# Fitting an antibody to a HeH/LEM domain

How do you grip a surface that mixes small alanines, exposed backbone and charges of both signs? Alanine offers little to bury, while polar groups need partners to replace the water they lose. That is the problem posed by two helices and the loop between them on a HeH/LEM domain-containing protein from *Eikenella corrodens*.

Target sequence: MSERPIIYEPHPVTPERKAELLAQGYCIIDAKYRPADEQQDDPPSASTPKQMKVDELRAELTARGIKFNEKAKKDELLALLEQALAAEKEGGGDGA

Starting antibody Fv: VH: QVQLQQSDAELVKPGASVKISCKASGYIFTIYYMHWAKQKPEQGLEWIGYIDPGDGETKYNEKFKGKATLTADKSSSTAYMQLNSLTSEDSAVYFCKRGNGEHWGQGTTLTVSS VL: DIQMTQSPASLSVSVGETVTITCRASENIDNRVAWYQQKQGKSPQLLVYAADKLGDGVPSRFSGSGSGTQYSLKINSLQSEDFGSYYCQHYGRTSSTFGGGTRLEIK

The predicted pose of the binder on its target:
Amino acid sequence: MSERPIIYEPHPVTPERKAELLAQGYCIIDAKYRPADEQQDDPPSASTPKQMKVDELRAELTARGIKFNEKAKKDELLALLEQALAAEKEGGGDGA
Amino acid sequence: QVQLQQSDAELVKPGASVKISCKASGYIFTIYYMHWAKQKPEQGLEWIGYIDPGDGETKYNEKFKGKATLTADKSSSTAYMQLNSLTSEDSAVYFCKRGNGEHWGQGTTLTVSS
Amino acid sequence: DIQMTQSPASLSVSVGETVTITCRASENIDNRVAWYQQKQGKSPQLLVYAADKLGDGVPSRFSGSGSGTQYSLKINSLQSEDFGSYYCQHYGRTSSTFGGGTRLEIK
């Protein structure tokens, strides 16, 4: 029997977020109990836009100056960010 | 590679108008706001306004309403700023800037001289 | 309108020193702050966004901090290429305001 993957989530967790994570098979632990030897990357190695929360997506789009509707839902915000990243990746890396 | 290429420096007489261009490449032109900023010699940066290149909607800093007009041409991926009724106070370097963050044009120097 | 008050207006320092530049916003701006470096005759270059996130390729001797209305840019162990002008910026979804700038000169 495989162990369920652990995700560290800041508490309190909304009922909707909890259900989402449990449906994906995660074991949810409060982020304050994250072991010190694990990566502390902020927002914890969230290099994948699909892992971002709605507020994180809005902050990221705002920081880039990408236009979005104030009432846009997560799926729309995610699509906008992914579109922008894909276009820049295709057009050329940053040289690093 | 994202690039914003601005038009060449301008030397103009008071009362004239000028149109500065900013040609964008390396990204989808219509998904970012395009901002413009003014920098007078040895002074700080001043936000002029932005344009949404997708639908042409604009917003201006109150100081620049009536002075600046922002437009964009989707077919050439080029943003424009027109400055009217020029005075010596308009002598500055003007930058276009893709949204927020790291992508700025190289600047266009405007000199208004009698 | 949000105002950004940046200080000091200028600094004269030596290579190897640690520098702190501050920006005060007229109201809570919820970490929507960027910091830029500008060399004479060049366009601004992003150093920090979201108050404390380093831009791509920015040396780790630069760091941003703050919250609410008070924000700072710190340069540890100043290098000769770090001399120039520095600006803070508040950015909103549809708005922008720059601080007055700090000129960092070699002593």

Every structure and outcome here is a computational prediction, not an assay result. HC and LC mark the antibody's heavy and light chains, and numbering runs sequentially along each chain. Each variant is compared with the parent sequence, the best design so far.

## 1. HC I31→L + LC R32→E

This pair is a predicted gain for binding. In CDR-H1, I31 packs on target A84 and makes a backbone hydrogen bond with target K67. Leucine keeps both and also reaches target I66 and Q83, plausibly because it branches farther from the backbone. LC 32 only grazes target T62 either way. Both swaps join the parent sequence.

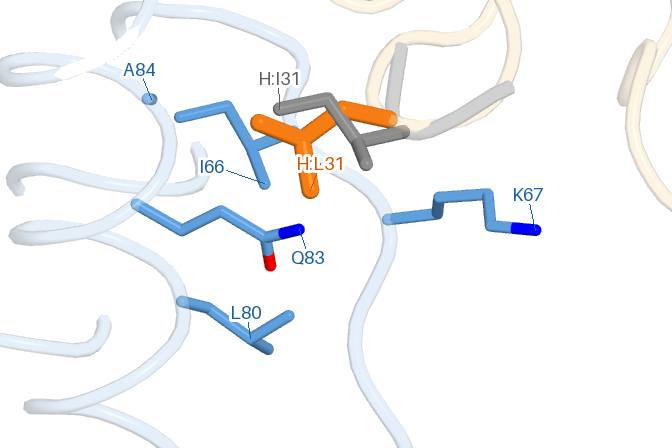
HC I31→L by target I66, K67, Q83 and A84, with the old side chain gray, the new one orange and target residues blue. Each close-up shows one of several predicted models, with close polar atoms joined by dashes; some don't hold up in repeat predictions, and the text doesn't count them.

## 2. HC Y32→D + HC G99→I + LC R93→L

Let's talk about these swaps. They are predicted to hurt binding badly, leaving no reliable pose. In the parent sequence, HC Y32 lies against target R64, I66 and A84 and hydrogen-bonds to E88, while LC R93 forms a salt bridge with target E70. Aspartate probably cannot replace the ring, nor leucine the charge.

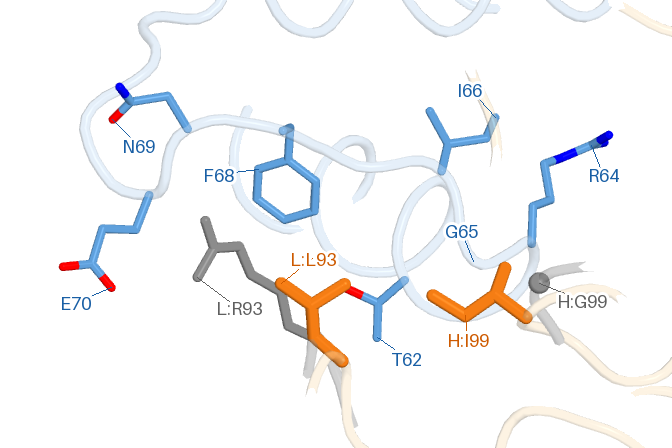
LC R93→L and HC G99→I near target R64, G65, F68 and E70, overlaid on the earlier pose.

## 3. HC G26→I + LC Y49→V

Predicted binding verdict for this pair: worsened. HC I26 touches target G91, and framework position LC 49 still only brushes target A63. Elsewhere, HC V2 leaves target E88, and HC N100 loses its backbone hydrogen bond with target R64. The new contact apparently does not cover those losses.

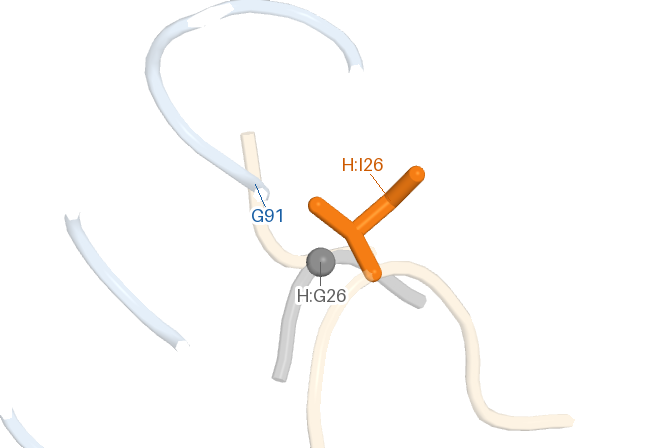
HC G26→I beside target G91.

## 4. HC T30→D + HC R98→K + HC N100→D

With these swaps, the antibody is expected to bind far worse. The model finds no convincing pose. In the parent sequence, HC T30 and N100 hydrogen-bond to target K67 and T62, and HC R98 pairs with target E88. Lysine keeps the charge but lacks arginine's reach, and aspartate's side chain cannot donate a hydrogen bond. Either could contribute.

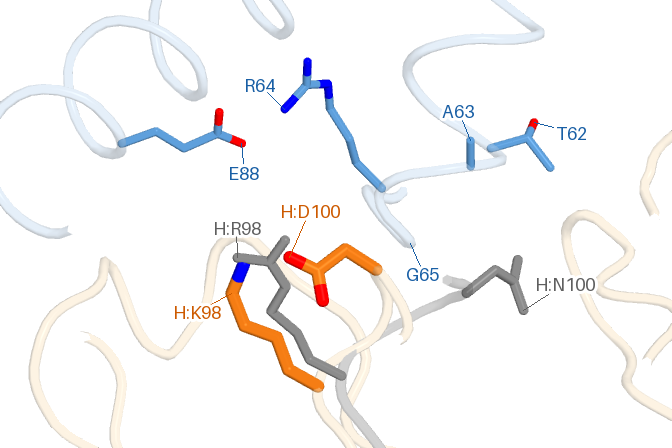
HC N100→D and HC R98→K near target T62, R64 and E88.

## 5. HC L31→P + LC Y91→H

This variant is a large predicted loss, with no trustworthy pose. Proline restricts the backbone and removes its NH just where HC 31 bonds to target K67. In CDR-L3, histidine offers a smaller, more polar ring where Y91 covers target T62 and A63.

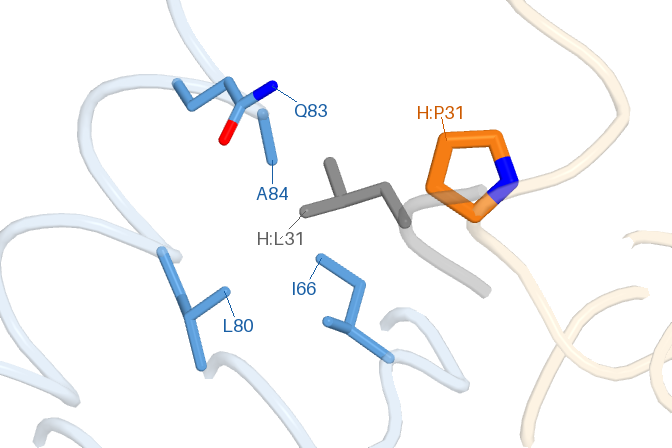
HC L31→P near target I66, L80, Q83 and A84.

## 6. HC Y32→R + HC Y33→F + HC G99→N

Consider this trio. It sharply hurts predicted binding, and the pose becomes uncertain. HC Y33→F looks mild, since that residue bonds to target G65 through its backbone. Likelier problems are arginine replacing a ring next to the positive target R64, and a side chain appearing at HC 99, close to target R64 and G65.

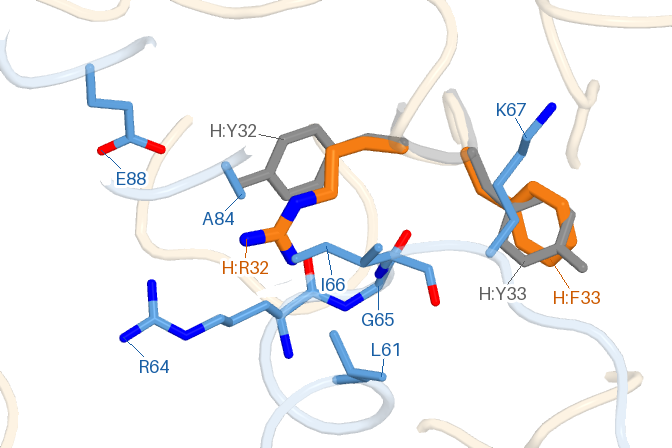
HC Y32→R and HC Y33→F near target R64, I66, K67 and E88, overlaid on the earlier pose.

## 7. HC L31→I + HC Y32→F + LC R93→Y

The computed verdict here: greatly worsened. No dependable pose emerges. Phenylalanine lacks the hydroxyl for target E88, tyrosine cannot form a salt bridge with target E70, and isoleucine previously made a narrower contact than leucine. These modest changes may add up.

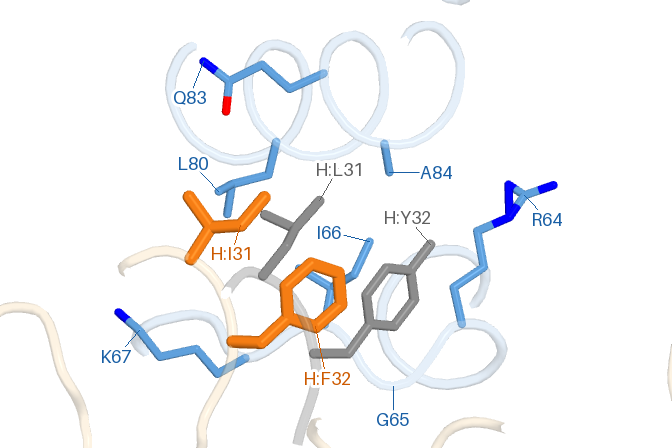
HC L31→I and HC Y32→F near target R64, I66, Q83 and A84.

## 8. HC G101→I + LC D52→S

If these swaps are made, the antibody is predicted to bind better. In CDR-H3, G101 hardly meets target A63, whereas isoleucine packs against it and makes a backbone hydrogen bond. LC Y49 now contacts target A63 and hydrogen-bonds to E60, though HC N100 loses its bond with target R64.

LC 52 has no lasting contact before or after, so covering the alanine's methyl group is the likelier explanation. Both swaps carry forward.

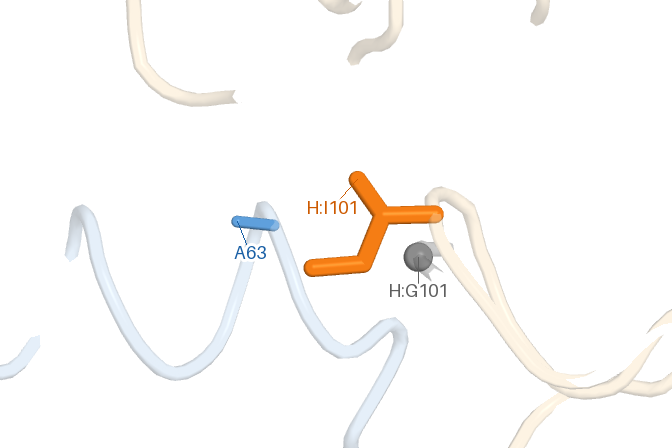
HC G101→I at target A63, with the old binder overlaid on the new pose.

## 9. HC L31→Q + LC R93→I

This pair is a major loss for predicted binding, and no pose is credible. Glutamine brings a polar amide to the greasy patch of target I66 and A84. Isoleucine can reproduce neither the salt bridge from LC R93 to target E70 nor its hydrogen bond to the backbone of target F68.

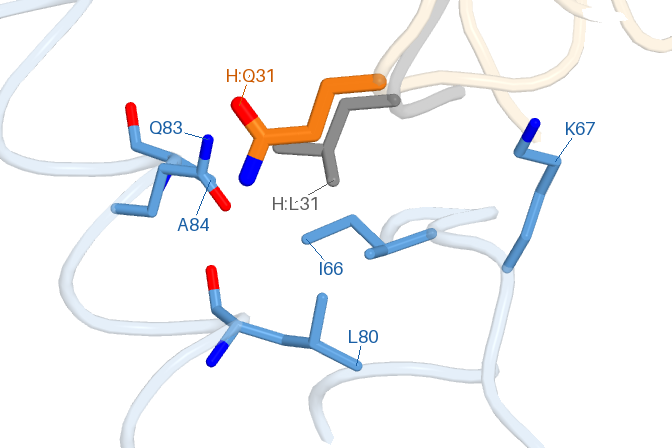
HC L31→Q near target I66, K67 and A84, overlaid on the earlier pose.

## 10. HC I28→L + HC N100→T

Let's look at this pair. It hurts binding in the model. HC L28 keeps target Q83 but loses A87. HC T100 trades asparagine's hydrogen bond to target T62 for packing and a backbone bond with A63, and LC R93 slips off target T62. Thinner coverage of the target helix by HC 28 may be part of the cost.

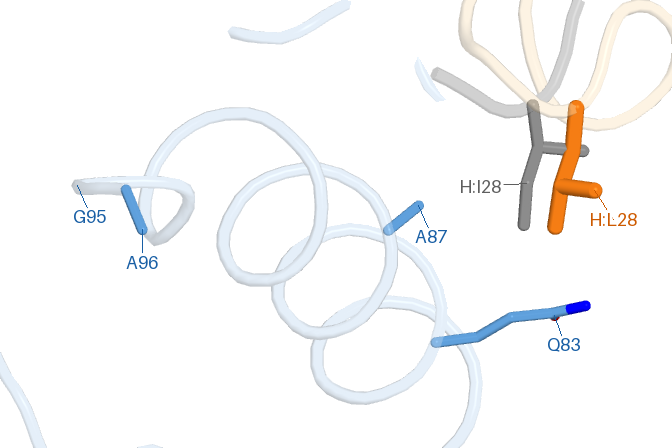
HC I28→L near target Q83 and A87.

## 11. LC Y91→K + LC R93→N

Predicted verdict on these CDR-L3 swaps: much worsened. The model cannot place the antibody with confidence. Lysine substitutes a flexible, charged chain for the ring over target T62 and A63. Asparagine is neutral and probably too short to span target F68 and E70 as arginine does.

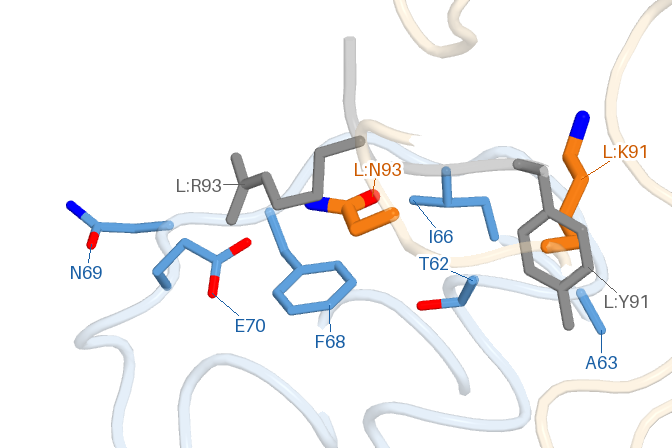
LC R93→N and LC Y91→K near target T62, A63, F68 and E70.

## 12. HC L31→I + HC G99→D

Make these swaps, and the antibody is expected to bind far worse. HC I31 loses target I66, while HC D99 rests against target R64 without forming a salt bridge. HC Y32 shifts from target A84 to G65, HC I28 leaves target Q83, and HC V2 leaves target E88. The heavy chain seems to loosen along that helix.

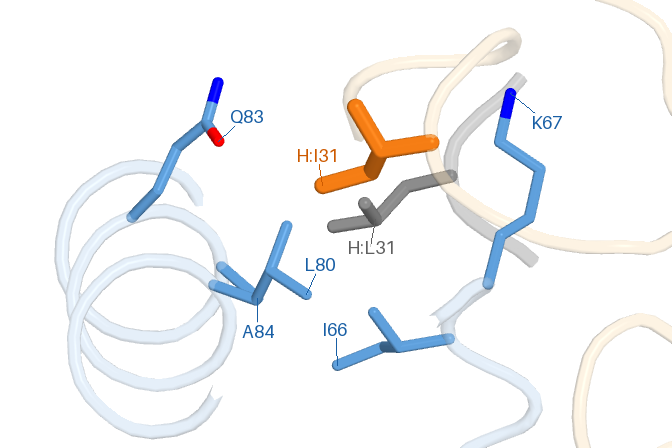
HC L31→I near target I66, K67, Q83 and A84.

## 13. HC G99→R + LC Y49→W + LC K53→R

This trio is a steep predicted loss, without a reliable pose. In the parent sequence, LC Y49 hydrogen-bonds to target E60 and LC K53 forms a salt bridge with it. Bulkier replacements may disturb that arrangement, while arginine at HC 99 could crowd and repel target R64.

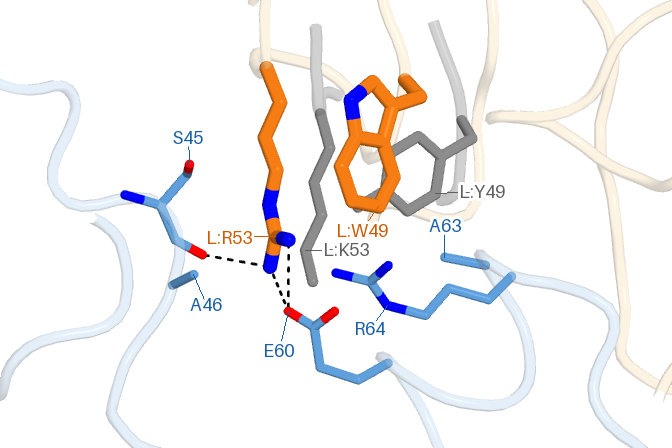
LC Y49→W and LC K53→R near target E60, A63 and R64.

## 14. HC Y33→R + HC D55→S + HC N100→G

Let's talk about this combination. It helps predicted binding. HC R33 still lies against target K67 but drops tyrosine's contacts with G65, HC G100 gives up the hydrogen bond to target T62, and HC 55 stays clear of the target.

HC L31 moves from target I66 to Q83, HC Y32 moves from target A84 to G65, and LC Y49 loses its bond to target E60. These contacts do not explain the gain. All three swaps enter the parent sequence.

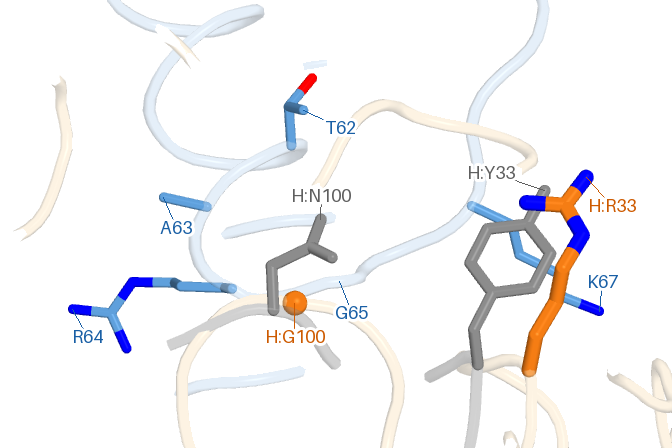
HC N100→G and HC Y33→R near target T62, R64, G65 and K67.

## 15. HC L31→I + HC Y32→F

The modelled verdict for this pair: greatly worsened. HC I31 loses target Q83. HC F32 keeps the ring's contacts with target R64, G65 and I66, but the hydrogen bond to E88 disappears. That hydroxyl probably matters, although the two swaps cannot be separated here.

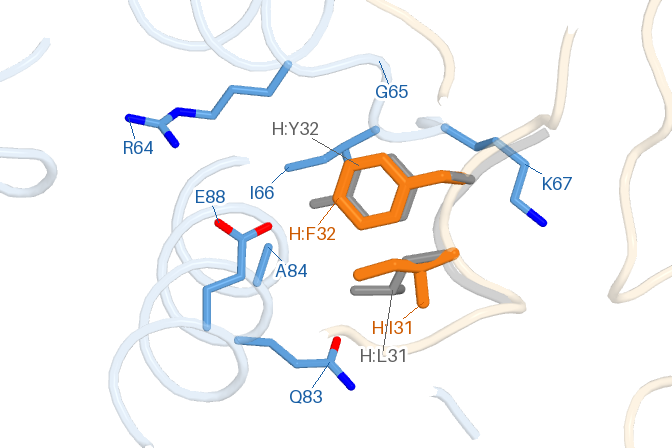
HC Y32→F and HC L31→I near target R64, I66, Q83 and E88.

## What this target wants

The best design is variant 14, which also carries the swaps from variants 1 and 8. It is predicted to bind far better than the start, with moderate confidence in the interface.

Final sequence: VH: QVQLQQSDAELVKPGASVKISCKASGYIFTLYRMHWAKQKPEQGLEWIGYIDPGSGETKYNEKFKGKATLTADKSSSTAYMQLNSLTSEDSAVYFCKRGGIEHWGQGTTLTVSS VL: DIQMTQSPASLSVSVGETVTITCRASENIDNEVAWYQQKQGKSPQLLVYAASKLGDGVPSRFSGSGSGTQYSLKINSLQSEDFGSYYCQHYGRTSSTFGGGTRLEIK

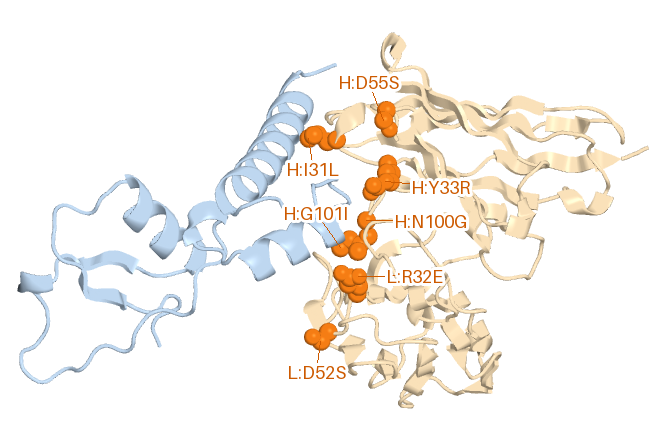
The final complex, with the target pale blue, the binder pale orange and side chains that differ from the start as orange spheres.

The predictions favor hydrophobic side chains over the target's alanines: HC I28 on A87, HC L31 on A84, and HC I101 and LC Y91 on A63. They also favor partners for its glutamates, with HC Y32 and R98 serving E88 and LC R93 serving E70. Target K67 is held by a salt bridge from HC D52 and hydrogen bonds from HC T30 and L31.

The predictions argue against replacing HC L31, HC Y32, LC Y91 or LC R93, or adding a side chain at HC G99. Every variant that does so fares far worse, though always with other swaps alongside. Even leucine to isoleucine or tyrosine to phenylalanine deserves caution here, since each costs a modelled contact.